The target was a WGR domain-containing protein from Neisseria, possibly a single domain of it: MTTQVQETYLLRIDVNANTTTNYLTYYSCIIRNESGEKLVRTGGHREPQQAVKTALKELVQTIHLGSM

The starting binder was a 126-residue nanobody, numbered sequentially: QVQLVESGGGLVQAGDSLRLSCAASGRTFLLKRTAWFRQAPGKEREFVAAISLRSGSTYYADSVRGRFTISKDNAKNTVNLRMNSLKSEDTAIYYCAAGLTSSVEFVDNPEEYDYWGQGTQVTVSS

Modelled complex:
Amino acid sequence: MTTQVQETYLLRIDVNANTTTNYLTYYSCIIRNESGEKLVRTGGHREPQQAVKTALKELVQTIHLGSM
Amino acid sequence: QVQLVESGGGLVQAGDSLRLSCAASGRTFLLKRTAWFRQAPGKEREFVAAISLRSGSTYYADSVRGRFTISKDNAKNTVNLRMNSLKSEDTAIYYCAAGLTSSVEFVDNPEEYDYWGQGTQVTVSS
Repeated sequence: MTTQVQETYLLRIDVNANTTTNYLTYYSCIIRNESGEKLVRTGGHREPQQAVKTALKELVQTIHLGSM
Repeated sequence: QVQLVESGGGLVQAGDSLRLSCAASGRTFLLKRTAWFRQAPGKEREFVAAISLRSGSTYYADSVRGRFTISKDNAKNTVNLRMNSLKSEDTAIYYCAAGLTSSVEFVDNPEEYDYWGQGTQVTVSS
């Protein structure tokens, strides 16, 4: 008999656009757990996709599932 | 959840040294960077120094470079600010702040810090 245990983790990914007074736009990304606790933050990216990619990489490198 | 508590503030004379400590507790594995900011009455909060908790890289405002040293003690989960050659212009409430980003950009931006202590008063008399 094979027994499988499934645990579901819900994450909120917030991407924010910021514009400086000299009109440069940069993006940040925050990943939160279900309770709203911030787990990772990254910023200073010129593209929103890079902000998300970097945040996910940080999450995988520094946060394990049991600590979410 | 992370809690930060500053200590070591006080009244000193110009030219003296003082050492501030920032103790972190809670889910401290989330923290990537710790910084000190300060705020004098009637002025905006300004960046003082920061340290990357993983790499140990340090960053200083020009006004304190060469006089202040930020360091970390991983065993105690503390970050220290040693302040030498204090001037009356250094009088302020000093705040410890911690951020969740490993990015080296915007280290001097208060919005990049997710946790803040209550502050400790440093007063430098002439």

The site combined a strand, running through target residues L39 to G44, with the adjoining loop residues E37 and K38 and a largely helical patch comprising E58, T62, I63 and S67. The binder's CDR1 reached E37, L39 and the patch, while CDR3 lay mainly along the stretch around K38 and R41.

Every structure and binding outcome described here was computed, not measured. Each variant was made from, and compared with, the best design so far, called the incumbent.

## Variant 1: E112M

E112M in CDR3 increased predicted affinity. The glutamate had only grazed target R41, despite their opposite charges, whereas methionine rested against it. An arginine offers a hydrocarbon stem as well as a charge, and a flexible nonpolar side chain probably made better use of that surface. This variant became the incumbent.

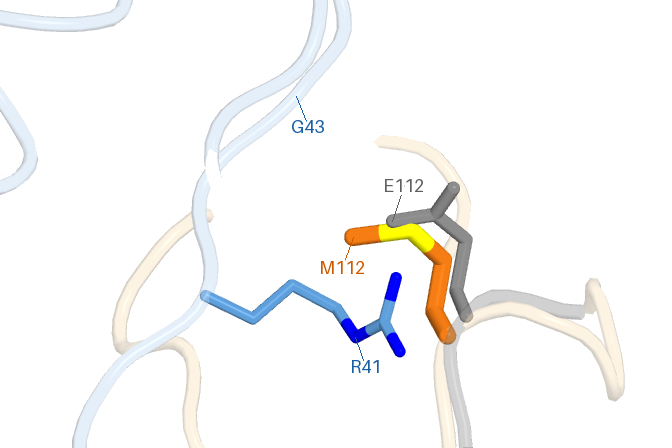
E112M near target R41 and G43, with the old side chain in gray, the new one in orange and target residues in blue. These views use one predicted model apiece and draw its polar contacts as dashes; the description keeps to bonds found in a majority of the models.

## Variant 2: R27N and K32N

Together, R27N and K32N in CDR1 produced a large predicted loss. Binder R27 had formed a salt bridge with target E37 and a hydrogen bond to the S67 backbone, while binder K32 had lain against E58 and T62. The variant could not be placed reliably on the target. Asparagine is shorter and uncharged, so it plausibly lacked the reach and attraction needed near these glutamates.

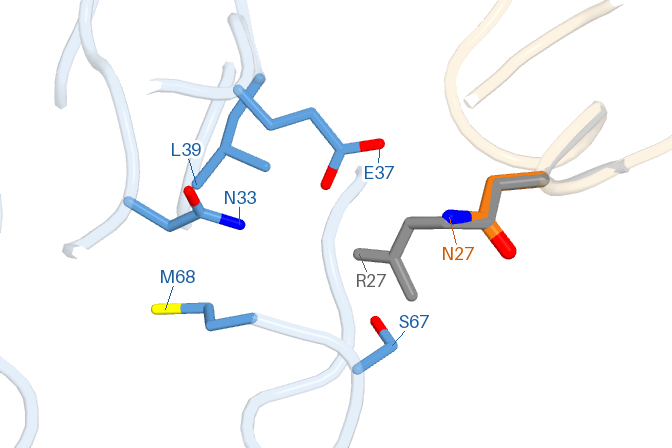
R27N overlaid on the earlier pose, near target E37, L39 and S67.

## Variant 3: F29W

F29W in CDR1 was predicted to weaken binding. Phenylalanine had nestled against target I63 and S67, but tryptophan left the binding geometry uncertain. Since both are aromatic, the larger ring system may simply have fitted poorly.

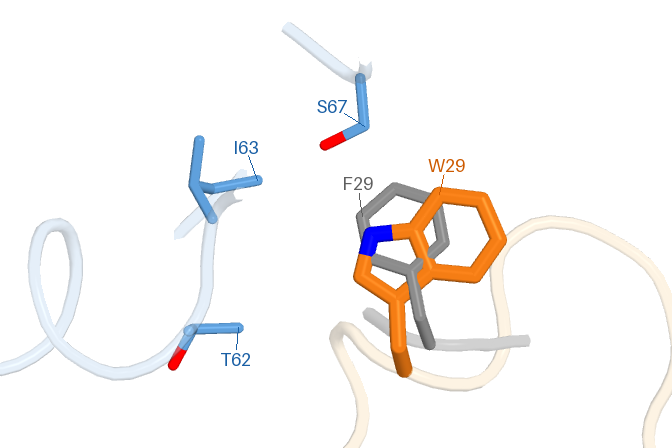
F29W beside target T62, I63 and S67.

## Variant 4: E105Q and M112W

With E105Q and M112W in CDR3, the modelled interaction got stronger. Position 105 remained marginal, brushing target G44, but W112 spread beyond R41 to cover S28, T42 and G43. Glycine leaves a strand's backbone exposed, which suits a broad, flat ring.

Binder F106 also gained contact with G43, and binder E111 made a backbone hydrogen bond to R41. Meanwhile, the hydrogen bond from binder S102 to target E58 disappeared, as did the packing of L100 against target V40 and of D114 against target K38. Tryptophan was the likelier contributor, although it was not tested alone. Both substitutions were carried forward.

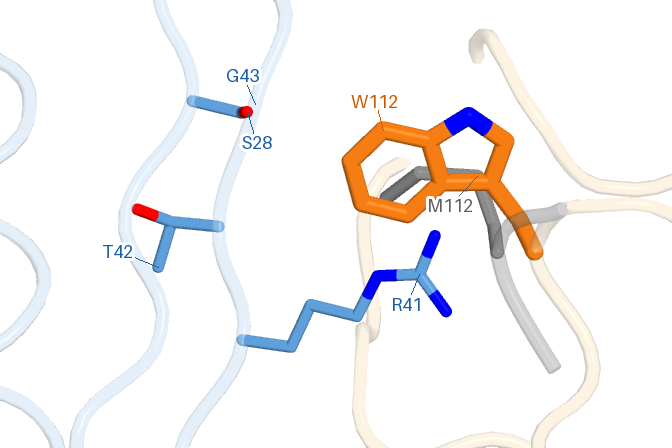
M112W with target S28, R41, T42 and G43.

## Variant 5: R27H, T101I, F106L and D114H

Predicted affinity fell sharply with R27H, T101I, F106L and D114H. The substitutions replaced both R27, the partner of target E37, and D114, which formed salt bridges with target K38 and R41. They also removed T101's hydroxyl, a likely donor to the R41 backbone, and F106's ring over G43 and G44. No dependable pose emerged, and no single substitution could be blamed.

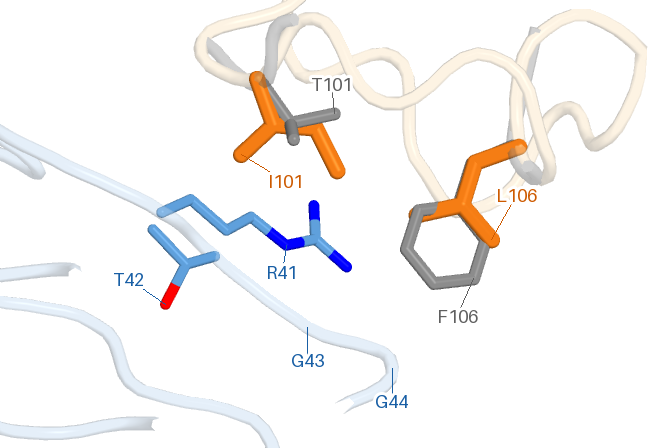
T101I and F106L overlaid on the earlier pose, beside target R41 to G44.

## Variant 6: R33M and S103D

R33M in CDR1 and S103D in CDR3 left predicted affinity about the same. Neither residue at position 33 engaged the target consistently, and D103 merely skimmed target G43. Binder L100 gained contact with target R41, while T101 lost its hydrogen bond to that residue's backbone. The incumbent stayed.

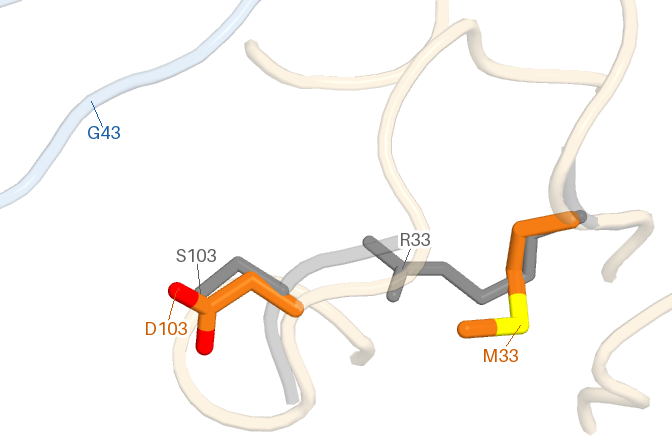
S103D and R33M, shown with target G43.

## Variant 7: F29Q, L30Y, R54Y and E111T

The combination of F29Q, L30Y, R54Y and E111T was predicted to diminish binding greatly. Q29 gave up phenylalanine's contact with target I63 and only brushed T62 and S67. Y30 still lay against target L39, Y54 lost a faint contact with T62, and T111 preserved the backbone hydrogen bond to R41.

Elsewhere, binder W112 left target S28. L100 gained contact with L39 and a backbone hydrogen bond with R41, and S102 regained its bond to E58, but these did not compensate. Losing the ring at position 29 was a plausible cause, though not an isolated one.

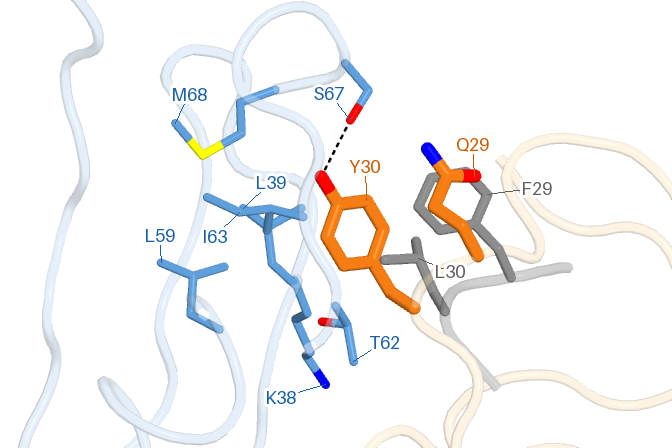
L30Y and F29Q among target residues including L39, T62, I63 and S67.

## Variant 8: S103D

S103D alone made no appreciable difference to predicted binding. Aspartate again grazed target G43, and binder T101 again lost its hydrogen bond to the R41 backbone, suggesting that this bond was dispensable. The substitution was not adopted.

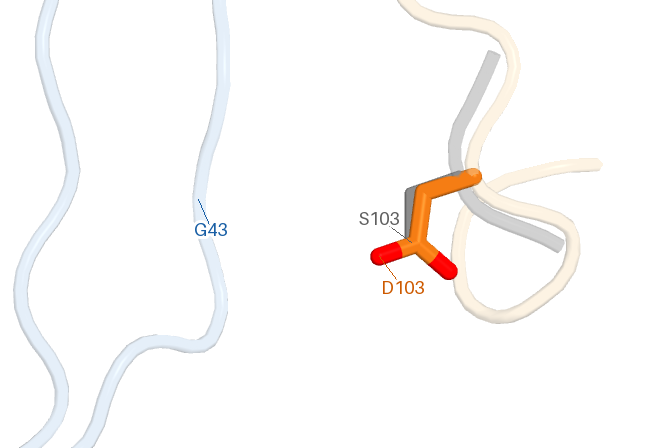
S103D near target G43.

## Variant 9: R27Y and F106N

R27Y with F106N made the modelled interaction much weaker. Tyrosine could not reproduce arginine's salt bridge to target E37, and asparagine offered no ring to cover G43 and G44. Either change might have mattered, and the uncertain pose could not distinguish them.

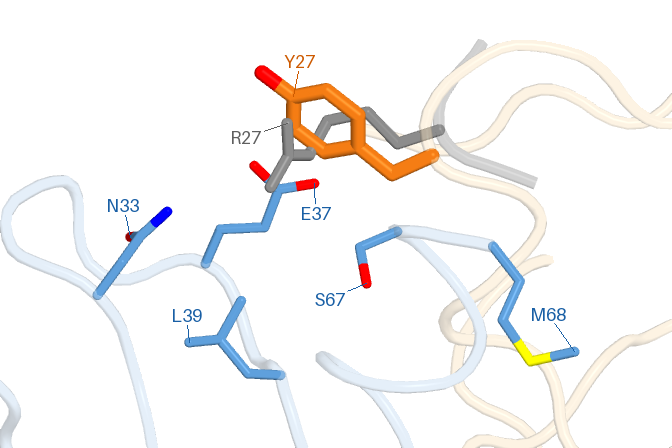
R27Y near target E37, L39 and S67.

## Variant 10: Q105N, F106K, W112Y and D114Q

A large predicted loss followed Q105N, F106K, W112Y and D114Q, all in CDR3. Position 105 had contributed little contact, but the other changes replaced the ring over target G43 and G44, shrank the ring over R41, and neutralized the partner of K38 and R41. Their separate effects were unresolved, and the binder had no well-defined placement.

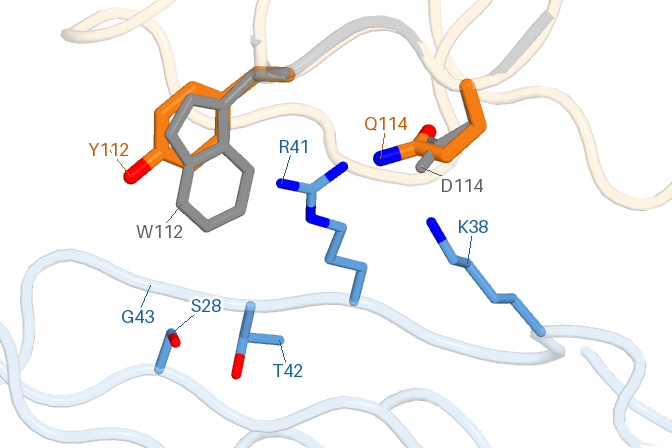
W112Y and D114Q overlaid on the earlier pose, near target S28, K38 and R41.

## Variant 11: L100E and F106Y

L100E and F106Y decreased predicted affinity markedly. Leucine had rested against target K38, and phenylalanine against G43 and G44; the new arrangement could not be modelled with confidence. Although glutamate might seem a natural partner for lysine, both substitutions put polar groups into nonpolar contacts, where shedding water may have been costly.

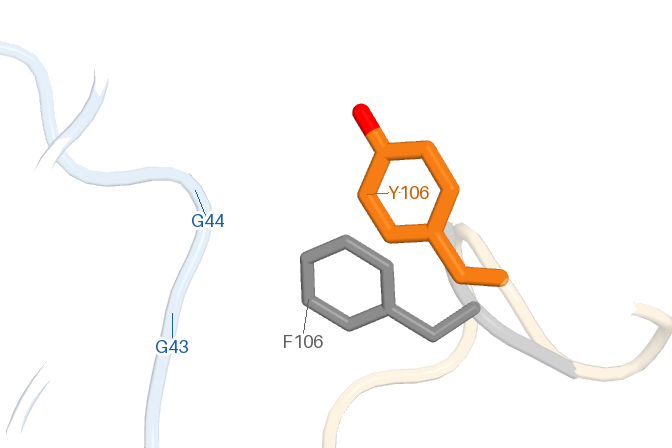
F106Y overlaid on the earlier pose, beside target G43 and G44.

## Variant 12: N109D

Predicted binding was essentially unchanged by N109D in CDR3. Neither side chain made a persistent contact, so the added charge apparently found no partner on the target. The incumbent was retained.

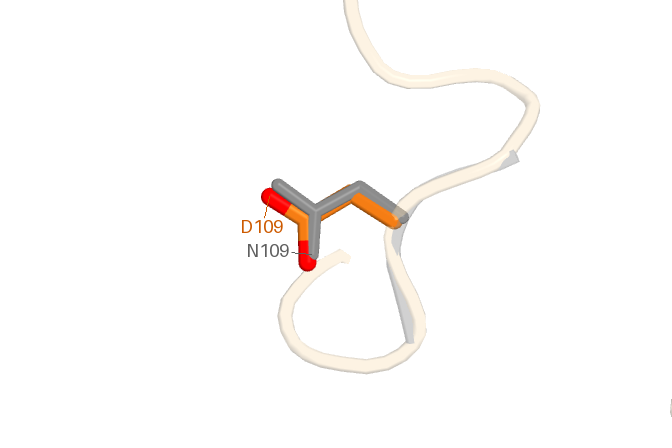
N109D, with no target residue close enough to be drawn.

## Variant 13: D114T

D114T was predicted to weaken binding severely. Aspartate had paired with target K38 and R41, whereas neutral threonine could form no salt bridge and yielded no reliable pose. This single substitution pointed to the carboxylate as an anchor, and suggested that losing it had also hurt variants 5 and 10.

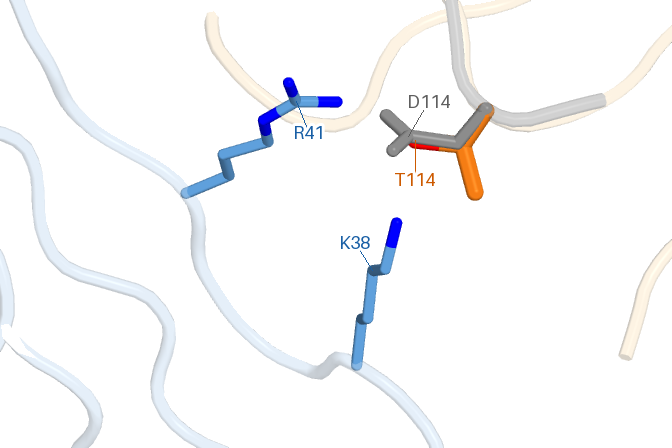
D114T overlaid on the earlier pose, near target K38 and R41.

## Variant 14: T101Y and W112E

The modelled interaction weakened greatly with T101Y and W112E, leaving the binder's placement unresolved. Returning position 112 to glutamate removed the broad surface covering target S28 and R41 to G43. The starting design had tolerated that glutamate, however, so bulky tyrosine may also have crowded the strand where T101 had hydrogen-bonded.

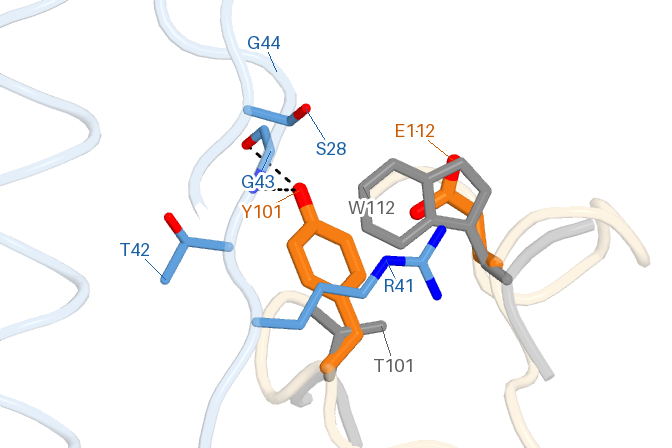
T101Y and W112E with target S28 and R41 to G44.

## Variant 15: L30K, S52N, S103D and N109D

L30K, S52N, S103D and N109D together gave a predicted gain. Leucine had touched target L39; lysine instead formed a salt bridge with E37 and a hydrogen bond to the K38 backbone. N52 and D109 made no lasting contact, and D103 skimmed G43. Binder Q1 settled against E37 and L100 against R41, while T101 lost its hydrogen bond.

Since S103D and N109D had each been neutral alone, L30K was the most plausible source, though it was never isolated. All four substitutions entered the incumbent.

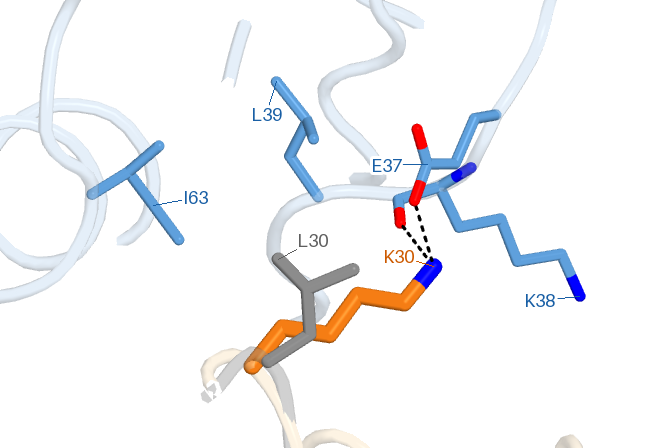
L30K near target E37, K38, L39 and I63.

## Variant 16: F29M

F29M caused a steep drop in predicted affinity. Methionine failed to maintain phenylalanine's contact with target I63 and S67. Taken with the tryptophan and glutamine variants, this suggested a need for the phenyl ring's size and rigid shape, beyond hydrophobicity alone.

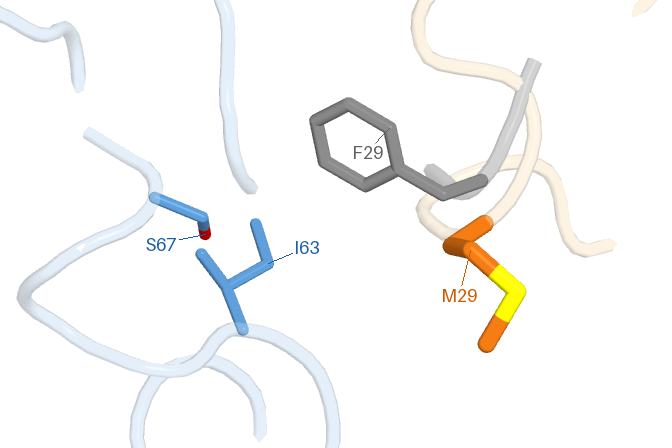
F29M beside target I63 and S67.

## The resulting design

Variant 15 was the best overall, with a confidently modelled interface and far stronger predicted binding than the start. It carried L30K, S52N, S103D, E105Q, N109D and M112W, the last replacing the original E112 by way of methionine.

Its sequence was: QVQLVESGGGLVQAGDSLRLSCAASGRTFKLKRTAWFRQAPGKEREFVAAINLRSGSTYYADSVRGRFTISKDNAKNTVNLRMNSLKSEDTAIYYCAAGLTSDVQFVDDPEWYDYWGQGTQVTVSS

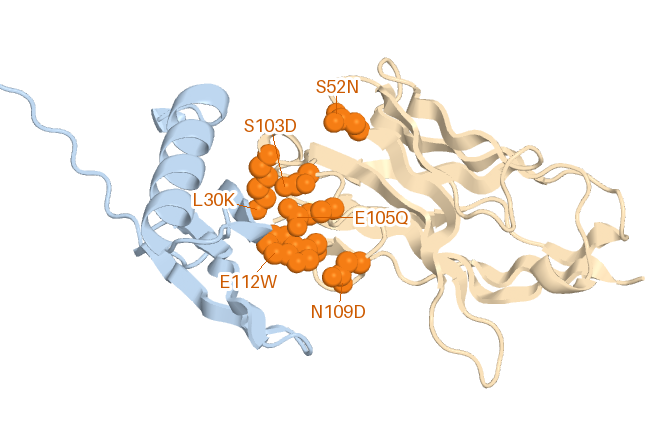
The final complex, with the target in pale blue, the binder in pale orange and side chains differing from the start as orange spheres.

The predictions favored long, positive CDR1 side chains facing the target's glutamates: R27 and K30 at E37, and K32 at E58. In CDR3, they favored a negative D114 facing target K38 and R41. Around these charges, they preferred well-fitted nonpolar surfaces: F29 against target I63 and S67, L100 against K38 and R41, F106 over G43, and W112 across S28 and R41 to G43. Binder positions 33, 103 and 109 tolerated the substitutions tried.

The clearest changes to avoid were replacing F29, even with another hydrophobic residue, and neutralizing D114. Replacing R27, K32, L100, F106 or W112 also accompanied large predicted losses, although only in combinations that left each position's share uncertain.